# A nanobody interface with a cupin domain, mutation by mutation

The target is a cupin type-2 domain-containing protein from the Terrabacteria group.

Target sequence: MILNSEAIKPFDFDGLSIRDFTATLNTSSSLAHIRVLPHTSHRRAWSKESDKYYYVISGQLQFVLDAVEYTLKAGDVCIVSQGHKFSYANTTETPVDLLLIHTPKFNIDAEIFDE

Starting nanobody, numbered sequentially rather than by an antibody scheme: EVQLLESGGGLVQAGDSLRLSCAASGRPISRYNVGWFRQAPGKEREFVAAISWSGRFTYYADSVKGRFTISRDNAKNTVYLQMNSLKPEDTAIYYCAAVRMYEGPDYDDEDEYSYWGQGTQVTVSS

Backbone model:
Amino acid sequence: MILNSEAIKPFDFDGLSIRDFTATLNTSSSLAHIRVLPHTSHRRAWSKESDKYYYVISGQLQFVLDAVEYTLKAGDVCIVSQGHKFSYANTTETPVDLLLIHTPKFNIDAEIFDE
Amino acid sequence: EVQLLESGGGLVQAGDSLRLSCAASGRPISRYNVGWFRQAPGKEREFVAAISWSGRFTYYADSVKGRFTISRDNAKNTVYLQMNSLKPEDTAIYYCAAVRMYEGPDYDDEDEYSYWGQGTQVTVSS
């Protein structure tokens, strides 16, 4: 199966632009692209069910994992294991592009977000 | 399934204020984007206001900007619409509507909302 990115419309999720390639598919894992605009952040969260693999396609991202801050650049990976709390922010003036994989498949009901 | 119940409507005079409540049950309202719509007699239903699941983003129809404020209280499982400086033109049935947090990014489009309350009447006399 081939999916063209132009056929998958991005949507806004709390200020993040997400293209979810597997949203309508019955796959064992999920694959999404996230664009993080300058000065946009993902609030602190964790998954009850899934490991998350964040691959930085381009740009520089401040990533907090288990209360420890990291600076990620293009080519870097952050693995957020099930139950581990994370947040991130684009503190730069250029967009950051991420590839995000969930295994098992993303389930919004298993996602817990802080205030 | 989330169920929505509007309350707080009534008869008021022009210039008065009302606060509408949208109480959720069955599911936490914190998992939903919420909108208010209204329908005056003989008119199509129109967008009034919306608030994102996180509360971070709010949207208003031009006709209500500066007068109405949407808010959420997740501890009470409730979304509010504070309506100030009411006008006779605000007379309508007001509906609360919800859509899951990972769906419906067009907040002013009623077709994006999956769950609807029964409505509460607001009447503003001159």
């Amino acid at each position: 199966m081939i999916l063209n990115s132009e056929a998958i419309k991005p949507f806004d999720f709390d200020g993040l632009s997400i293209r979810d390639f597997t949203a309508t598919l019955n796959t064992s894992s999920s694959l999404a692209h996230i664009r993080v605009l300058p000065h946009t952040s993902h609030r602190r969260a964790w998954s009850k069910e899934s490991d998350k693999y964040y691959y930085v396609i381009s740009g520089q991202l401040q990533f907090v994992l288990d209360a420890v801050e990291y600076t990620l650049k293009a080519g870097d990976v952050c693995i957020v294991s099930q139950g581990h709390k994370f947040s991130y922010a684009n503190t730069t003036e250029t967009p950051v592009d991420l590839l995000l994989i969930h295994t098992p498949k993303f389930n919004i009901d298993a996602e817990i977000f802080d205030e | 399934e989330v169920q929505l119940l509007e309350s707080g409507g009534g008869l008021v005079q022009a210039g008065d204020s009302l606060r509408l409540s949208c109480a959720a049950s069955g599911r936490p309202i914190s998992r939903y984007n919420v909108g208010w719509f209204r329908q005056a007699p003989g008119k199509e239903r129109e967008f009034v206001a919306a608030i994102s699941w996180s509360g971070r983003f709010t949207y208003y129809a031009d006709s209500v900007k500066g007068r109405f404020t949407i808010s959420r209280d997740n501890a009470k499982n409730t979304v509010y619409l504070q309506m100030n400086s009411l006008k006779p033109e605000d007379t309508a049935i007001y509906y609360c509507a919800a859509v899951r947090m990972y769906e419906g990014p067009d907040y002013d489009d009623e077709d994006e909302y999956s769950y609807w309350g029964q409505g509460t009447q607001v009447t503003v006399s001159s």

Every structure and effect on binding here is computed, not measured, and reflects how a structure prediction model judges the interface.

## CDR3 and the target strand around D12

Do P105R and Y107R together make a better or a worse predicted binder? In the binder's CDR3, P105 has no steady contact and Y107 only grazes target D12.

A better one, by prediction, and this variant becomes the parent, the design on which further mutations are made. R107 forms a salt bridge with target D12 and hydrogen-bonds to its backbone, while R105 brushes target P10, F11 and D12. Pairing with the acidic D12 plausibly helps, but hydrogen bonds also shift elsewhere, and neither mutation is tested alone.

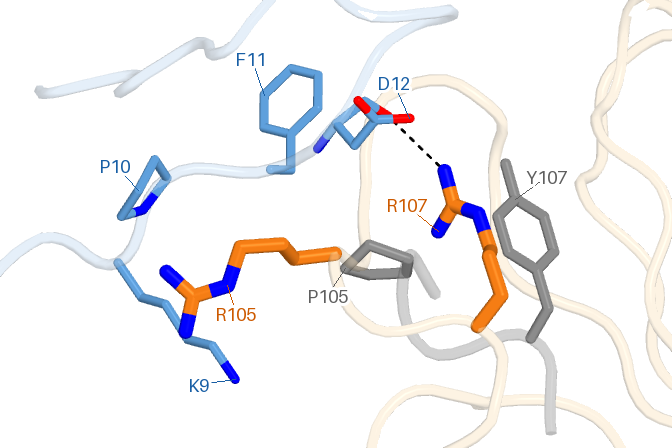
P105R and Y107R beside target K9, P10, F11 and D12, with old side chains gray, new ones orange and target residues blue. Here and below, any dashes link polar atoms that lie close in one sampled model; the discussion ignores those that don't recur across predictions.

Are R56N and E103W expected to give the target a stronger partner than the parent? Binder R56 lightly touches target D14, S41 and R43, and binder E103 skims target F11 and D12.

No, a far weaker one is predicted. W103 rests against target D12 and bonds to it backbone to backbone. Binder R100 gains a salt bridge to target D109 as binder R27 loses one, and binder W53 loses its hydrogen bond to target D14. These exchanges do not readily explain so large a drop.

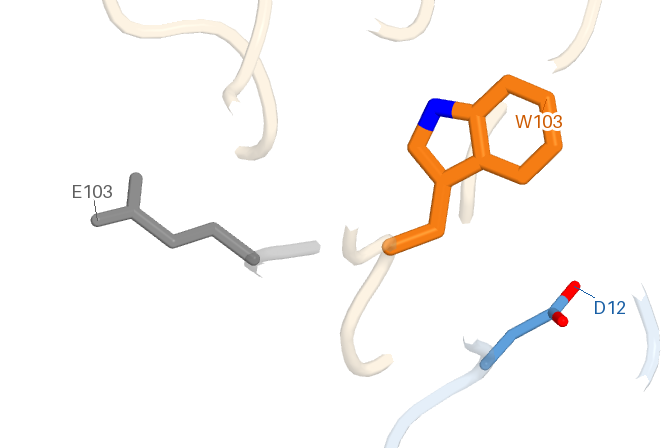
E103W beside target D12, with the old binder laid onto the new pose.

## The CDR1 and CDR2 flanks

Do R31G and R56Q impair modelled binding? In CDR1, R31 hydrogen-bonds to the backbone of target E111, while R56 in CDR2 makes only glancing contacts.

Yes, predicted binding is impaired. G31 has no lasting contact, Q56 just reaches target D14 and R43, and binder R27 loses its salt bridge to target D109. The likelier cause is R31G, since glycine has no side chain to reach the target backbone.

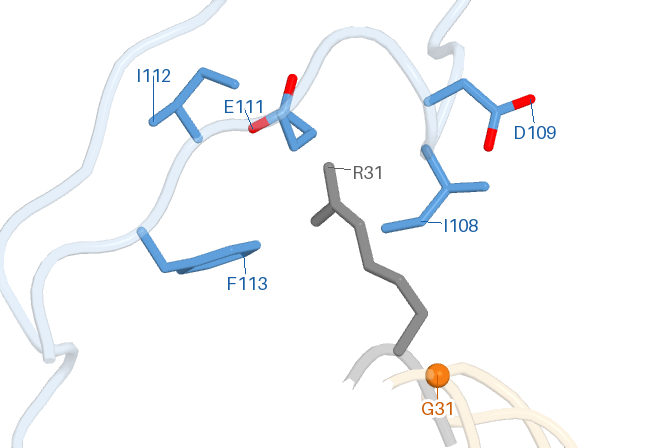
R31G near target I108, D109, E111 and F113.

Would R56N with F57R count as affinity maturation in the model? Binder R56 sits at the edge of contact, and its neighbour F57 lies against target D14.

No, predicted affinity stays about flat, and the parent is kept. N56 hydrogen-bonds to target R43, and R57 both leans on target D14 and bonds to its backbone. Binder W53 loses its hydrogen bond to that aspartate, so gains and losses may cancel.

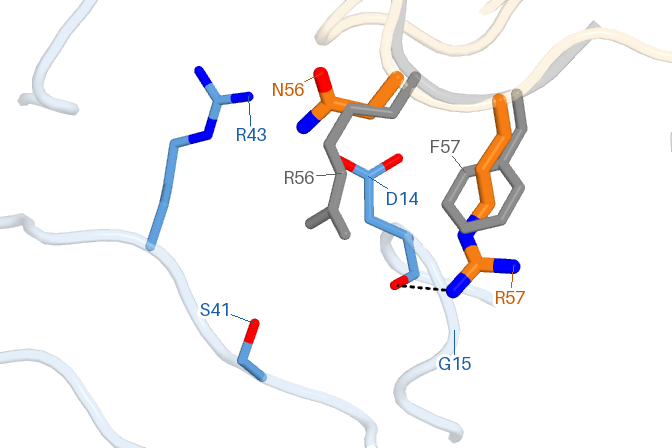
F57R and R56N beside target D14, G15, S41 and R43.

## CDR3 and the surrounding arginines

After E103W and G104I, is the binder predicted to attach better than before? Its E103 hardly meets target F11 and D12, while its G104 shares a backbone hydrogen bond with target D12.

Yes, it attaches better in the model, and this variant is the new parent. W103 packs against target F11 and A23, and I104 keeps the backbone bond. Elsewhere, binder R56 gains a salt bridge to target D14 as binder S52 and W53 lose hydrogen bonds to it. Tryptophan suits the nonpolar patch, but E103W fares badly alongside R56N, so context seems to matter. The branched isoleucine may stiffen the loop and help place the ring.

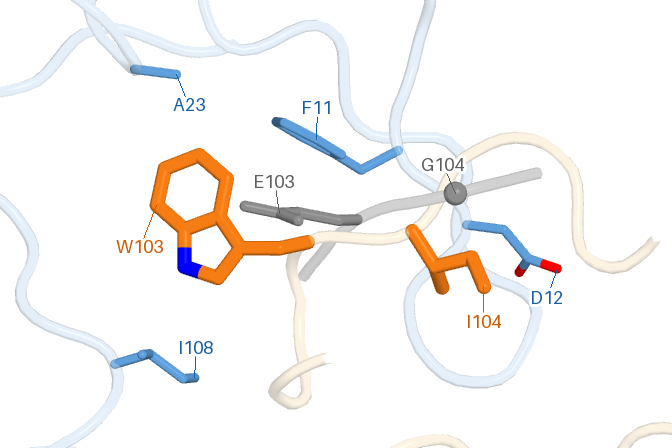
E103W and G104I with target F11, D12, A23 and I108.

Is the predicted binder better or worse with R100L and I104L? Binder R100 forms a salt bridge with target D109, and binder I104 holds the backbone bond to target D12.

Far worse, as computed. L100 settles on target I108 and L104 on target F11, while the backbone bond passes to binder W103. Binder Y102 loses the contacts it has in this parent with target I18 and D20, including a hydrogen bond. New nonpolar packing apparently cannot repay a lost charge pair and a shifted loop.

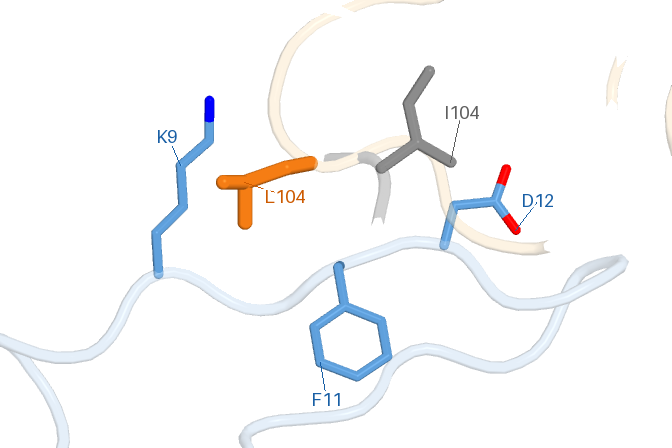
I104L beside target K9, F11 and D12.

Does the model give the target a stronger partner with R56I and R100L? Binder R56 pairs with target D14, though close to the like charge of target R43, and binder R100 pairs with target D109.

No, the predicted partner is much weaker. I56 scarcely touches the target, L100 lies on target I108, and both salt bridges are gone. Binder Y102 again leaves target I18 and D20. R100L is common to this variant and the previous one, which casts suspicion on it without isolating it.

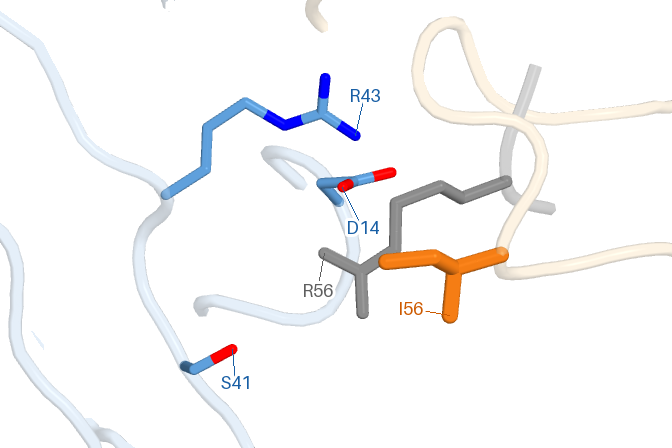
R56I near target D14, S41 and R43.

Is computed binding impaired by R31H and R56Q? Binder R31 now hydrogen-bonds to the backbone of target I108 and E111, and binder R56 has its salt bridge to target D14.

Yes, predicted binding is severely impaired. The model cannot place the binder with confidence, so there are no new contacts to read. Histidine may be too short to bridge the backbone groups that arginine reaches, and the lost charge at binder position 56 could contribute.

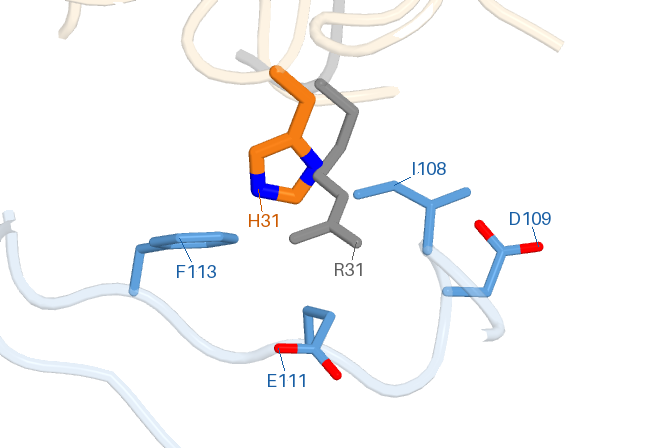
R31H with target I108, D109, E111 and F113.

Would R100H and R105P be expected to mature affinity? Binder R100 pairs with target D109, and binder R105 now lies along target K9 and F11.

No, they sharply erode predicted affinity, and no reliable pose emerges. Mostly uncharged, histidine is probably a poor partner for aspartate. Proline restores the starting residue but may not replace the long arginine's packing, and the two effects cannot be separated.

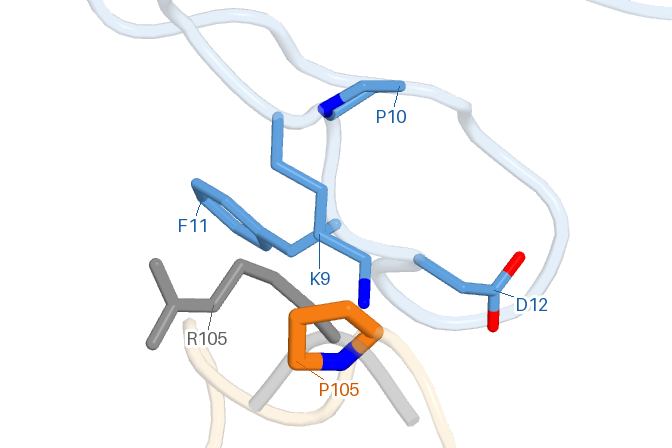
R105P beside target K9, P10, F11 and D12.

## The rim of the interface

With F57N and I104R, does the modelled binder attach better? Its F57 covers target D14 and G15, and its I104 bonds to the backbone of target D12.

No, it is predicted to attach less well. N57 hydrogen-bonds to target D14, while R104 makes a backbone hydrogen bond to target K9 and rests on target F11. Binder W103 takes over the bond to target D12, and binder Y102 loses target I18 and D20. The new polar contacts seem not to offset this rearrangement of CDR3.

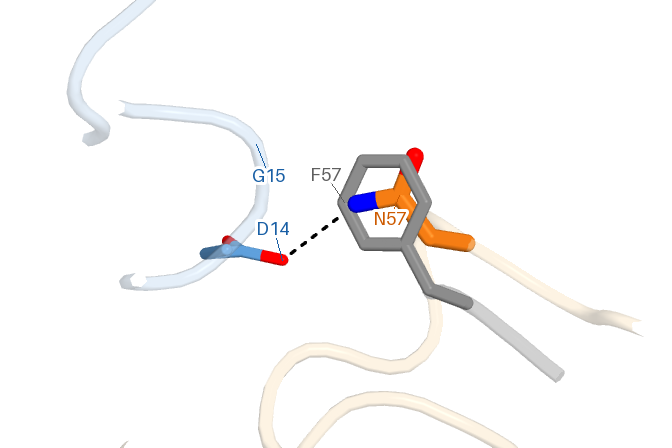
F57N beside target D14 and G15.

Do I104H and R105K turn the parent into a better or a worse predicted binder? Binder I104 pairs its backbone with target D12, and binder R105 packs against target K9 and F11.

A much worse one, the model predicts. H104 lies on target F11 without the backbone bond, which moves to binder W103, and K105 only brushes target K9. Binder Y102 again parts from target I18 and D20. Lysine preserves the charge, so side-chain shape and loop alignment probably matter here.

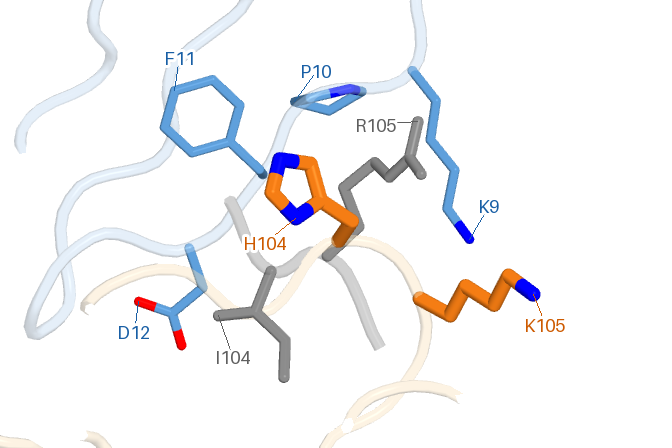
I104H and R105K with target K9, P10, F11 and D12.

Should R27Q and R31N be expected to yield a stronger partner? Binder R27 has no stable contact in this parent, whereas binder R31 bonds to the backbone of target I108 and E111.

No, the computed partner is far weaker. Neither new residue holds a steady contact. Binder S30 gains a hydrogen bond to target E115, but binder W103 and Y102 shift as in the previous variant. Losing R31 is the simplest explanation, although the overall loss of positive charge near an acidic surface may add to it.

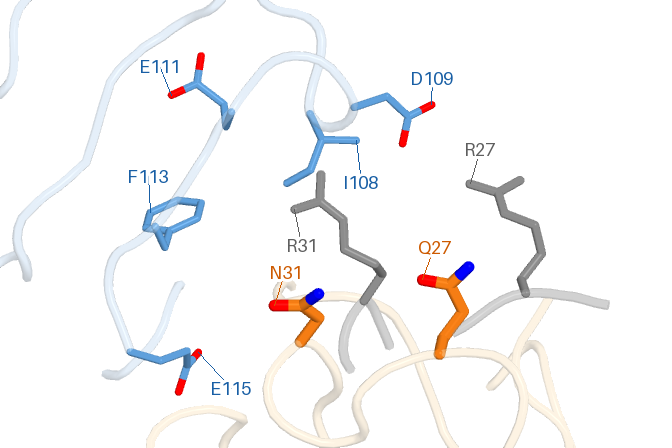
R31N and R27Q near target I108, D109, E111, F113 and E115.

Does S54Y alone impair predicted binding? The small S54 in CDR2 hydrogen-bonds to target D14.

Yes, modelled binding is greatly impaired. Y54 gives up that bond and lies against target R43. Farther away, binder W103 leaves target A23, and binder R107 loses its bond to the backbone of target D12. A bulky ring in place of serine probably both removes a useful bond and nudges the binder out of position.

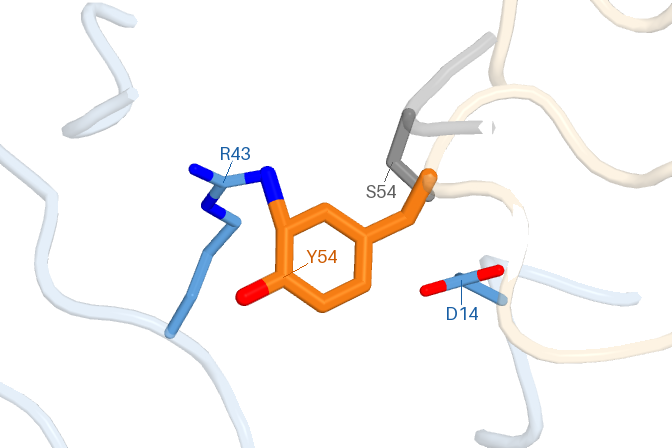
S54Y beside target D14 and R43.

## The aromatic core and its neighbours

Are Y102T and R105I affinity-maturing mutations in the model? Binder Y102 nestles among target F11, F13, I18, D20, F106 and I108 and hydrogen-bonds to that aspartate, while binder R105 rests on target K9 and F11.

No, predicted affinity falls steeply, and the model finds no trustworthy placement. Threonine keeps a hydroxyl but is probably too small to fill the pocket or reach target D20. R105I may share the blame.

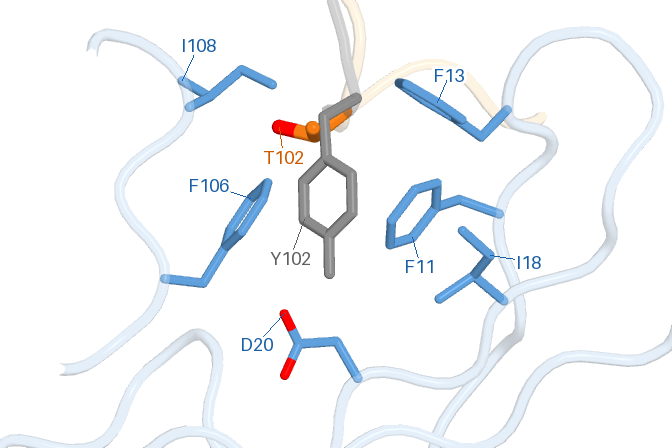
Y102T among target F11, F13, I18, D20, F106 and I108.

After R107W, is the binder expected to attach better than before? Its R107 forms a salt bridge with target D12 and hydrogen-bonds to that residue's backbone.

Yes, it is predicted to attach better, and this variant becomes the parent. W107 hydrogen-bonds to target D12, so a positive charge is evidently not required here. The rigid indole may offer its donor at less cost in flexibility, though the contacts alone do not explain the gain.

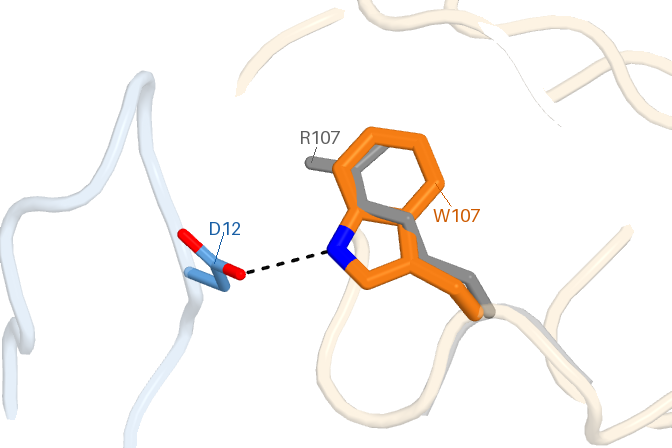
R107W beside target D12.

Do Y102F and I104L make the modelled binder better or worse? Binder Y102 fills the largely nonpolar pocket and bonds to target D20, while binder I104 keeps its backbone bond to target D12.

Far worse, by prediction, with no dependable pose. Both mutations look conservative, yet phenylalanine lacks the hydroxyl for target D20, and leucine moves the branch away from the backbone. Either could matter, especially as I104L also appears in an earlier poor variant.

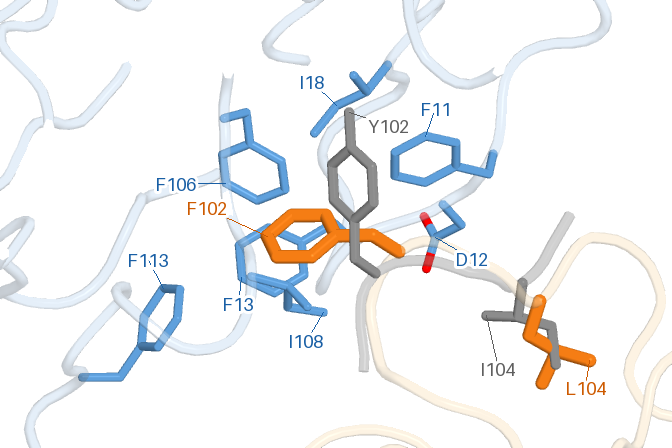
Y102F and I104L with target F11, D12, F13, I18, F106 and I108.

Does R31H by itself give the target a stronger predicted partner? Binder R31 still hydrogen-bonds to the backbone of target I108 and E111.

No, a far weaker one in the model, which cannot settle on a pose. This variant isolates position 31 and agrees with the paired mutations to glycine, histidine and asparagine. Arginine's reach and its hydrogen-bond donors are probably what this stretch of target backbone needs.

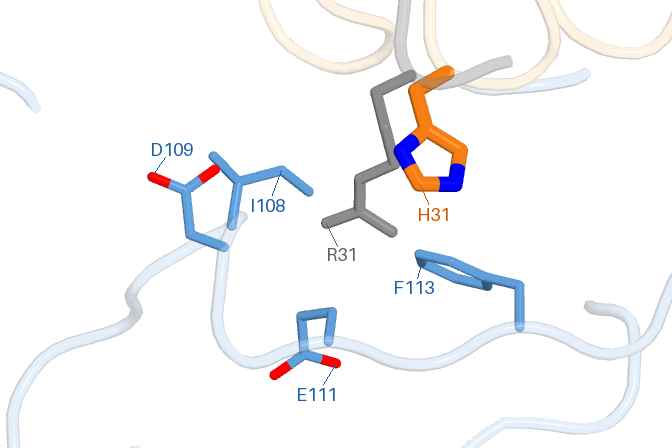
R31H near target I108, D109, E111 and F113.

Do R27A and Y102L impair computed binding? Binder R27 only grazes target D109, while binder Y102 spans the pocket as far as target I18 and D20.

Yes, predicted binding suffers heavily. A27 makes no steady contact. L102 still touches target F13, F106 and I108 but misses F11, I18 and D20, and binder W103 leaves target A23. Leucine seems to fill only part of the pocket and cannot supply the hydrogen bond, making it the likelier cause.

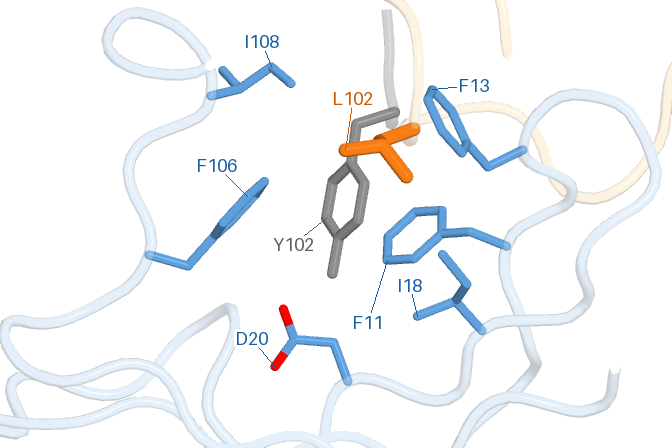
Y102L among target F11, F13, I18, D20, F106 and I108.

## The whole interface

The best design overall carries E103W, G104I, P105R and Y107W, the last reached by way of arginine. It is predicted to bind far better than the starting nanobody, with a confidently modelled interface.

Final sequence: EVQLLESGGGLVQAGDSLRLSCAASGRPISRYNVGWFRQAPGKEREFVAAISWSGRFTYYADSVKGRFTISRDNAKNTVYLQMNSLKPEDTAIYYCAAVRMYWIRDWDDEDEYSYWGQGTQVTVSS

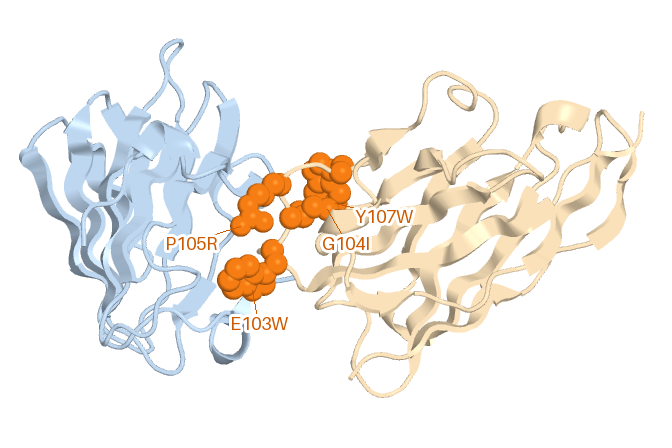
The final complex, with the target pale blue, the binder pale orange and side chains that differ from the start as orange spheres.

The predictions favor an aromatic and nonpolar core. Binder Y102 puts its ring among target F11, F13, I18, F106 and I108 and its hydroxyl at target D20. Binder W53 and M101, never mutated here, cover target F13 and F113.

Along the target strand, they favor binder W103 on target F11 and A23, together with binder I104 bonded to the backbone of target D12. Binder R105 lies over target K9 and F11, binder D106 pairs with target K9, and tryptophan is preferred to arginine at binder position 107. At the edges, they favor a long donor at binder R31, a small polar residue at binder S54 for target D14 and, less directly shown, a positive charge at binder R100 for target D109. Binder positions 56 and 57 tolerate some change.

They disfavor shortening binder R31, putting a bulky ring at S54, and the tested combinations that replace R100, Y102 or I104. A recurring warning sign is the backbone bond to target D12 appearing at binder W103 while binder Y102 loses target D20: every variant with that shift is predicted to bind less well, whatever new contacts it gains.